Q: How does the starting design, a nanobody, sit on its target, holo-[acyl-carrier-protein] synthase from Mycoplasmatota?

Target: MKIGVDITSISRFKQLTPGFEKRFCHIDELKRLETQVDKAHYLASLWAIKEALFKADNSLCFFDQINIQKNNGLWVYKDWKISTSNEQDLIVAFVATDKE

Starting design: EVQLLESGGGLVQPGGSLRLSCAASGFTLEYYSISWVRQAPGKGPEWVSGINGVDDRAYYADSVKGRFTISRDNSKNTLYLQMNSLRAEDTAVYYCAKIKYVNDLTNFEYRGQGTLVTVSS

Co-folded model of the target and the binder:
Amino acid sequence: MKIGVDITSISRFKQLTPGFEKRFCHIDELKRLETQVDKAHYLASLWAIKEALFKADNSLCFFDQINIQKNNGLWVYKDWKISTSNEQDLIVAFVATDKE
Amino acid sequence: EVQLLESGGGLVQPGGSLRLSCAASGFTLEYYSISWVRQAPGKGPEWVSGINGVDDRAYYADSVKGRFTISRDNSKNTLYLQMNSLRAEDTAVYYCAKIKYVNDLTNFEYRGQGTLVTVSS
């Protein structure tokens, strides 16, 4: 079983240098970003999830190759179990998988 | 239009060195994870090295660690692969590529035409 956790501030993503999102977002995530109401919250979620994935599995080190989807309110990436929570300005992501 | 153009390949003796370049146009290398992928004759593609777009950290396949160094010069929009202590098994066509999905070397967002490296006595 592999697990990872990360916490980040949503406010870090409100005033990004133009183009910074390309450094960690998949091309399909960039497309979905265009329709997000709260872009900073979405970007912070992706960052926290991908950092948590990297902590759980260091081979997941190229964030723009990781396409995180959201189906029926649930974050989805391959076989990973993914949960996020936020309070005020903080967002936490937890990831787990049974694979070795 | 996006173009990736590899150069610097050639014939070299075992133990020798080569430096590969990948010049990009229509595509800003700095923002993205970019990799070197090689394909030996009659074999499938093999990931060699990558540099991530977040903090420019470099990663290497176990078969090349300590011998190869990836780098990029953002002012020239160019990726490099310094290859030292070359071995016969390093003989391949080397491509620079923007990989679309983790662990999928059959589906590239962009890939160059490649440059041939031959390591032979």

A: All structures and outcomes here are computed predictions, with nothing measured. Numbering runs sequentially along each chain, without an antibody scheme.

The binder's CDR1 loop lies against target Lys22 and Arg23, and its Ser33 hydrogen-bonds to target Asp64. CDR2 also meets Arg23 and reaches target Phe24 and Trp47. Binder Ser33, Asn52, Tyr59 and the binder's own framework Trp47 gather around target Phe62, while CDR3 spans target His26, Leu60 and Gln65. Each candidate is compared with the parent sequence, the best design up to that point.

Q: What does Y101V do in CDR3?

A: It is predicted to be very damaging. Binder Tyr101 rests against target His26, and with valine the model finds no reliable placement for the nanobody. A short, branched side chain probably cannot replace the broad ring against the histidine. Tyr101 stays.

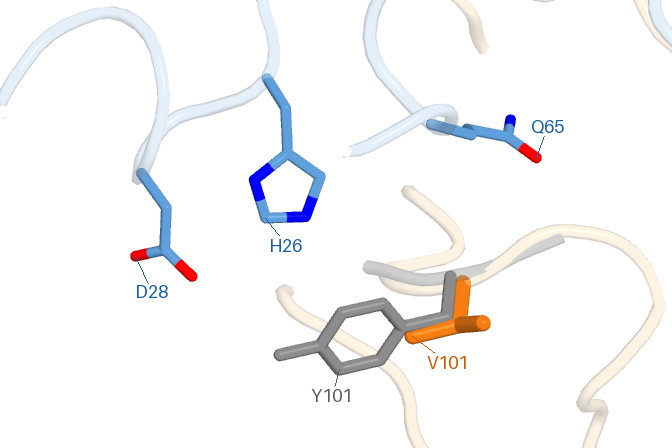
Y101V is shown with target His26, Asp28 and Gln65, with the old side chain gray, the new one orange and target residues blue. The close-ups each come from a single predicted structure, whose polar contacts are dashed; the text follows the consensus of the predictions, so the two can differ.

Q: And G53D, in CDR2?

A: That candidate is far less likely to bind, by the model. Binder Gly53 makes a backbone hydrogen bond to target Arg23, whereas the aspartate variant has no dependable pose. The added bulk or the charge, near target Asp64, may be hard to accommodate.

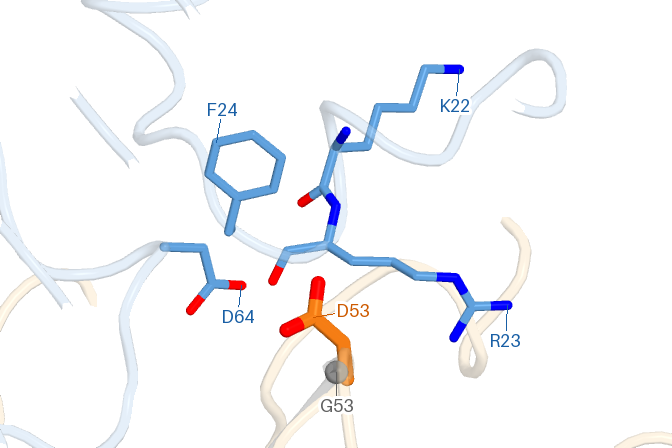
G53D is laid onto the earlier design's pose beside target Lys22, Arg23, Phe24 and Asp64.

Q: What about Y31K together with I51L?

A: The pair is predicted to weaken binding. In the parent sequence, CDR1's Tyr31 lies against target Lys22 and Arg23, and CDR2's Ile51 only grazes target Phe62. The new arrangement is uncertain. A lysine could be repelled by those positive neighbors, but the swaps cannot be judged separately, and neither is kept.

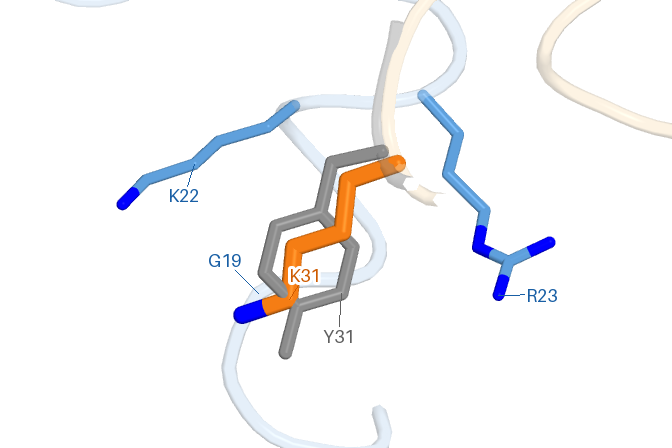
Y31K is shown with target Gly19, Lys22 and Arg23.

Q: How does G53A with V102P fare?

A: Predicted binding is much weaker, and no clear pose emerges. CDR3's Val102 touches target Leu60 and Gln65 and forms a backbone-to-backbone hydrogen bond with Gln65. Proline lacks an amide hydrogen and restricts the backbone, so it might disrupt that pairing. Alanine also adds a methyl group beside target Arg23, however, so the cause is unresolved.

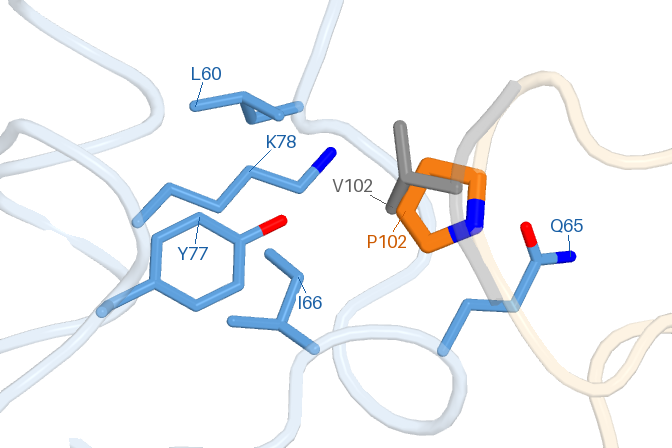
V102P appears among target Leu60, Gln65, Ile66, Tyr77 and Lys78.

Q: What happens with V54I?

A: This swap is predicted to be advantageous. CDR2's Val54 contacts target Arg23, Phe24 and Trp47. Isoleucine keeps Arg23 and Trp47 and exchanges Phe24 for target Phe63. Its extra carbon plausibly fills this largely aromatic patch better while keeping the side chain nonpolar and branched. Ile54 joins the parent sequence.

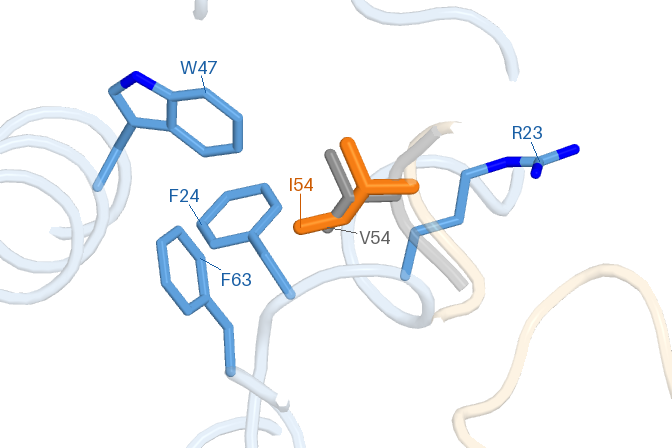
V54I is shown with target Arg23, Phe24, Trp47 and Phe63.

Q: What comes of pairing G53A with Y59F?

A: By the model, this candidate is much less likely to bind. In CDR2, Gly53 hydrogen-bonds to target Arg23 and Tyr59 lies against target Cys61 and Phe62. The swaps add a methyl and remove a hydroxyl, yet the nanobody can no longer be placed with confidence. This pair alone cannot show which matters, and it is dropped.

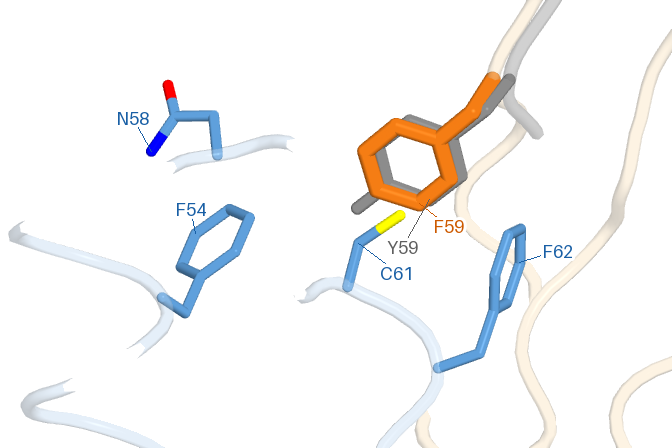
Y59F is drawn beside target Phe54, Asn58, Cys61 and Phe62.

Q: And T106E, in CDR3?

A: It is predicted to weaken binding greatly. Neither the binder's threonine nor the glutamate makes a lasting contact with the target, so the contacts do not explain the loss. An effect on loop shape or charge is possible. Thr106 stays.

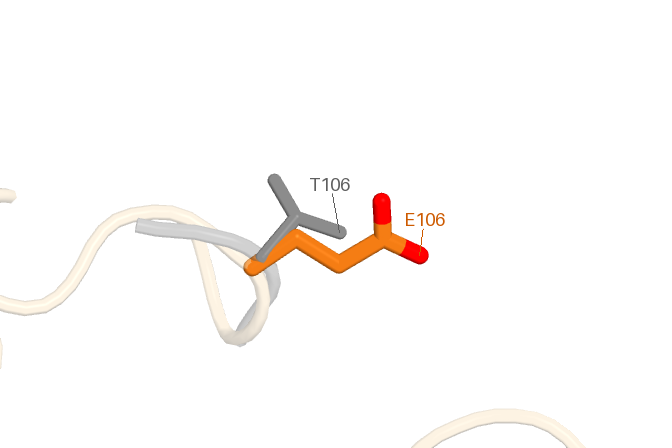
T106E is shown with no target residue close enough to be drawn.

Q: What about G53Y with I54V?

A: Together they are predicted to be highly damaging. Binder Gly53 bonds to target Arg23 and binder Ile54 sits in the aromatic patch, but the variant has no trustworthy pose. Returning to valine undoes the earlier gain. Since the starting design does dock with valine, the lost pose points to the tyrosine, whose ring is probably too large here.

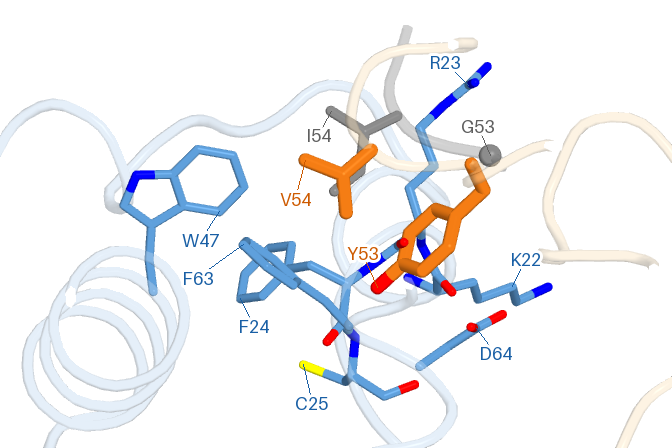
I54V and G53Y are laid onto the earlier design's pose near target residues including Arg23, Phe24, Trp47 and Phe63.

Q: How do E30L and E109D do together?

A: The model makes binding less likely. CDR1's Glu30 forms a salt bridge with target Arg23, and leucine still touches that arginine but cannot pair with its charge. CDR3's Glu109 brushes target Ile27, while aspartate has no consistent contact. Binder Tyr31 gains a contact with target Gly19. The lost salt bridge is a plausible cause, though it is not isolated, and neither swap carries forward.

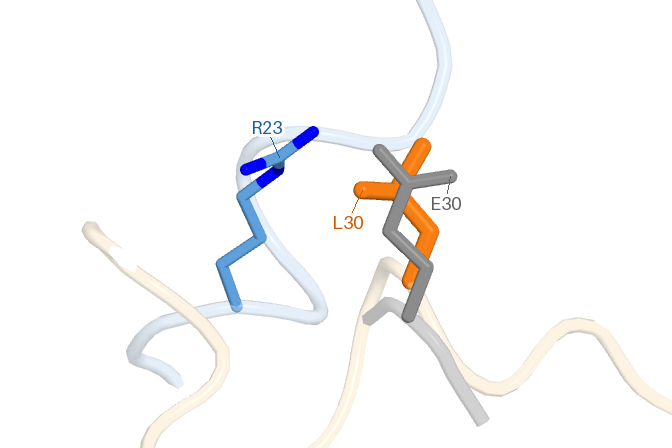
E30L is shown next to target Arg23.

Q: What do Y31E and S33R do in CDR1?

A: They are predicted to weaken binding sharply, leaving the pose undetermined. Binder Tyr31 offers its ring to target Lys22 and Arg23. Binder Ser33 sits against target Phe62 and hydrogen-bonds to target Asp64, partly through backbone. Both new charges look complementary on paper, but arginine may not fit where serine does, and glutamate gives up the ring's surface. Either could be responsible.

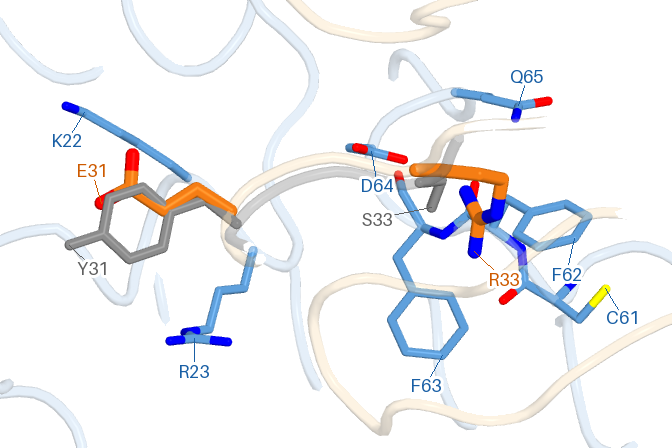
S33R and Y31E are laid onto the earlier design's pose near target residues including Lys22, Arg23, Phe62 and Asp64.

Q: And Y31W by itself?

A: The prediction is that it is damaging. Binder Tyr31 contacts both target Lys22 and Arg23, whereas tryptophan keeps only Lys22. Being aromatic is apparently not enough, and the larger ring may be unable to lie along both side chains. Tyr31 stays.

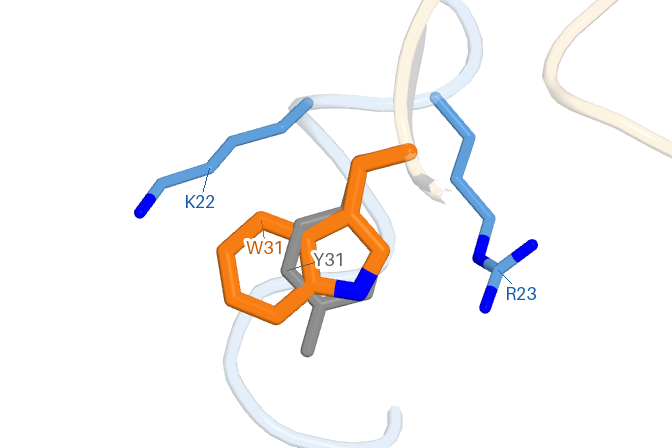
Y31W is drawn with target Lys22 and Arg23.

Q: What does K98T do?

A: It makes the nanobody far less likely to bind, by the model. Lys98, at the base of CDR3, has no persistent target contact, yet with threonine no convincing complex forms. Direct contacts offer no explanation, although the lysine might support the loop's shape.

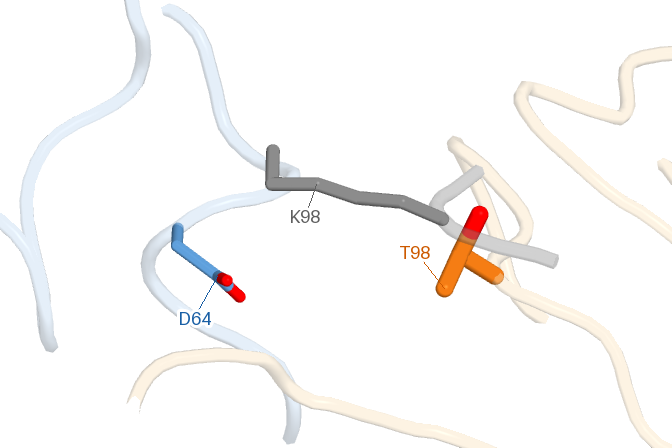
K98T is shown with target Asp64.

Q: How about N52M with V102F?

A: This pair is predicted to be severely damaging. CDR2's Asn52 lies against target Phe62, and CDR3's Val102 against target Leu60 and Gln65. Both replacements are larger and could crowd a close fit, but without a reliable pose or either swap alone, that remains a guess.

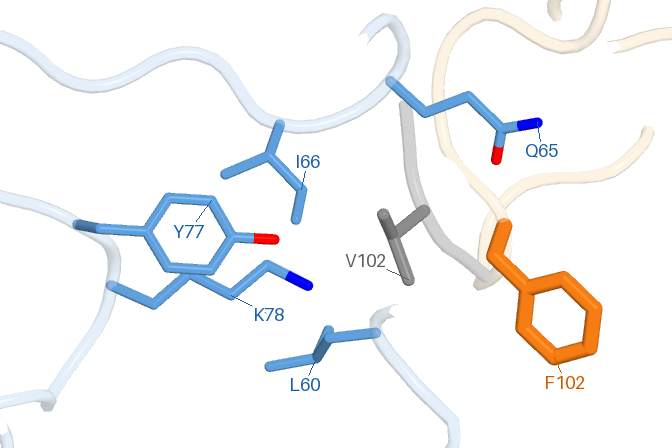
V102F is laid onto the earlier design's pose among target Leu60, Gln65, Ile66, Tyr77 and Lys78.

Q: What does Y59F do alone?

A: It is predicted to weaken binding. The binder's phenylalanine touches target Cys61 and Phe62 just as tyrosine does, so the hydroxyl seems useful in a way the contacts do not reveal. The loss is smaller than with G53A alongside, which suggests that alanine adds to the harm in that pairing. Tyr59 stays.

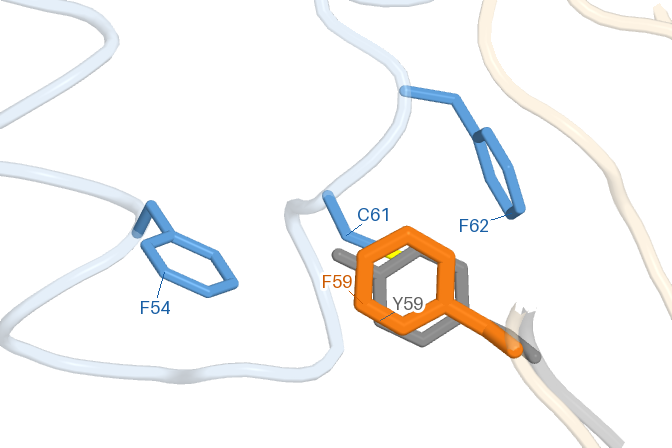
Y59F appears beside target Phe54, Cys61 and Phe62.

Q: And G53A combined with I99L?

A: This candidate is predicted to strengthen binding greatly, and it becomes the parent sequence. Binder Ala53 keeps the backbone hydrogen bond to target Arg23 and now also nestles against that residue. In CDR3, Ile99 rests on target Gln65, whereas Leu99 only skims it. Elsewhere, binder Ser33 gains a backbone hydrogen bond to Gln65, binder Ile54 picks up target Phe24, and binder Tyr59 reaches target Phe54.

The interface appears to settle more closely. Because G53A also occurs in candidates that fare poorly, its effect may depend on its partner, with leucine perhaps allowing a shift that makes room for the methyl. Neither swap appears alone, so the credit belongs to the pair.

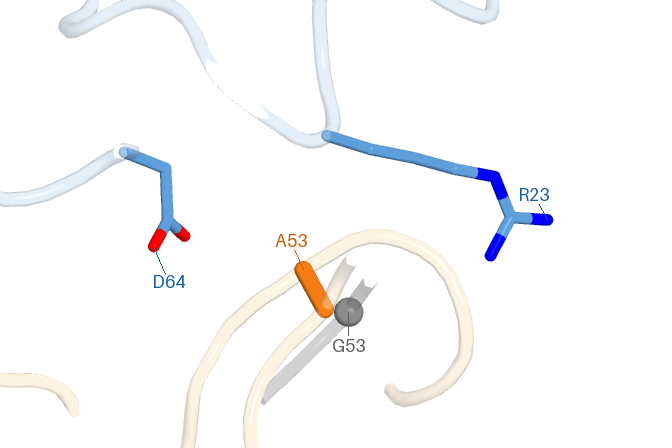
G53A is shown with target Arg23 and Asp64.

Q: What about V102P with N103D, in CDR3?

A: Binding becomes far less likely, by the model. Binder Val102 now contacts target Leu60, Phe62, Gln65 and Ile66 and retains its backbone bond to Gln65, while binder Asn103 hydrogen-bonds to target Ser59. The variant has no settled pose. Proline may break the backbone pairing, and aspartate replaces a hydrogen-bond donor with a negative charge, but their effects cannot be separated. Neither is kept.

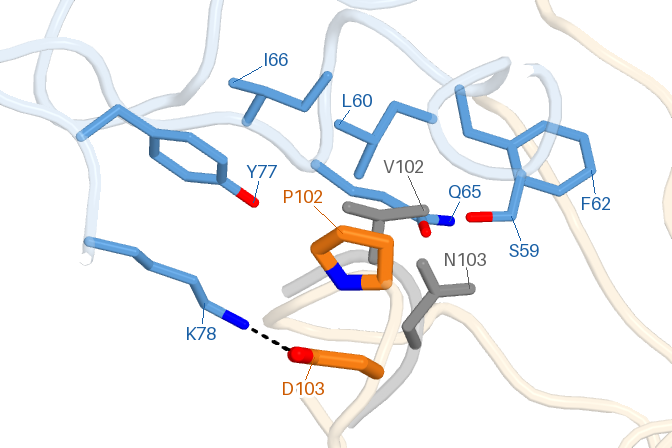
V102P and N103D are drawn with target residues including Ser59, Leu60, Phe62, Gln65 and Ile66.

Q: Which design is best overall?

A: It is the one carrying G53A, V54I and I99L. Its interface is confidently modelled, and it is predicted to be far more likely to bind than the start.

Final design: EVQLLESGGGLVQPGGSLRLSCAASGFTLEYYSISWVRQAPGKGPEWVSGINAIDDRAYYADSVKGRFTISRDNSKNTLYLQMNSLRAEDTAVYYCAKLKYVNDLTNFEYRGQGTLVTVSS

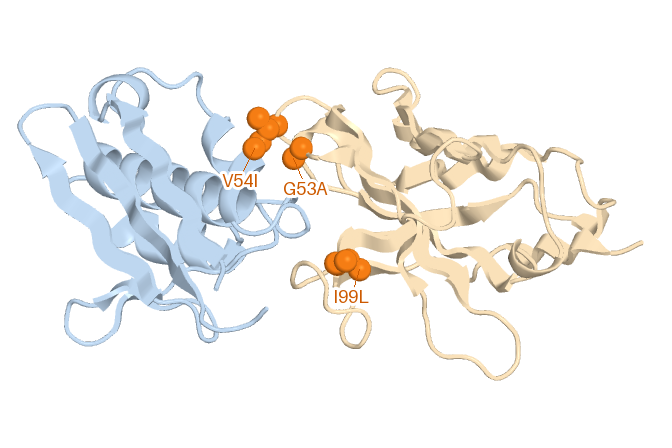
The whole final complex shows the target in pale blue and the binder in pale orange, with side chains that differ from the start as orange spheres.

Q: So what does this target want from a binder?

A: The predictions favor surrounding target Arg23 with an acidic side chain at binder position 30, a tyrosine at 31 and a small residue at 53, best as alanine paired with Leu99. The target's neighboring aromatic patch, Phe24, Trp47 and Phe63, suits a branched hydrophobic residue at binder position 54, with isoleucine ahead of valine.

Around target Phe62, they favor keeping binder Trp47, Asn52 and Tyr59, hydroxyl included, plus the small, polar Ser33 for hydrogen bonds to target Asp64 and Gln65. In CDR3, the favored arrangement has Lys100's backbone bond and Tyr101's ring at target His26, a compact Val102 pairing its backbone with target Gln65, and Asn103 bonding to target Ser59.

The predictions argue against aspartate or tyrosine at binder position 53, tryptophan at 31 and valine at 101. Less directly, since these come only in pairs, they disfavor proline or phenylalanine at 102, arginine at 33 and a charge at 31. They also favor leaving binder Lys98 and Thr106 in place, even though neither holds a steady contact with the target.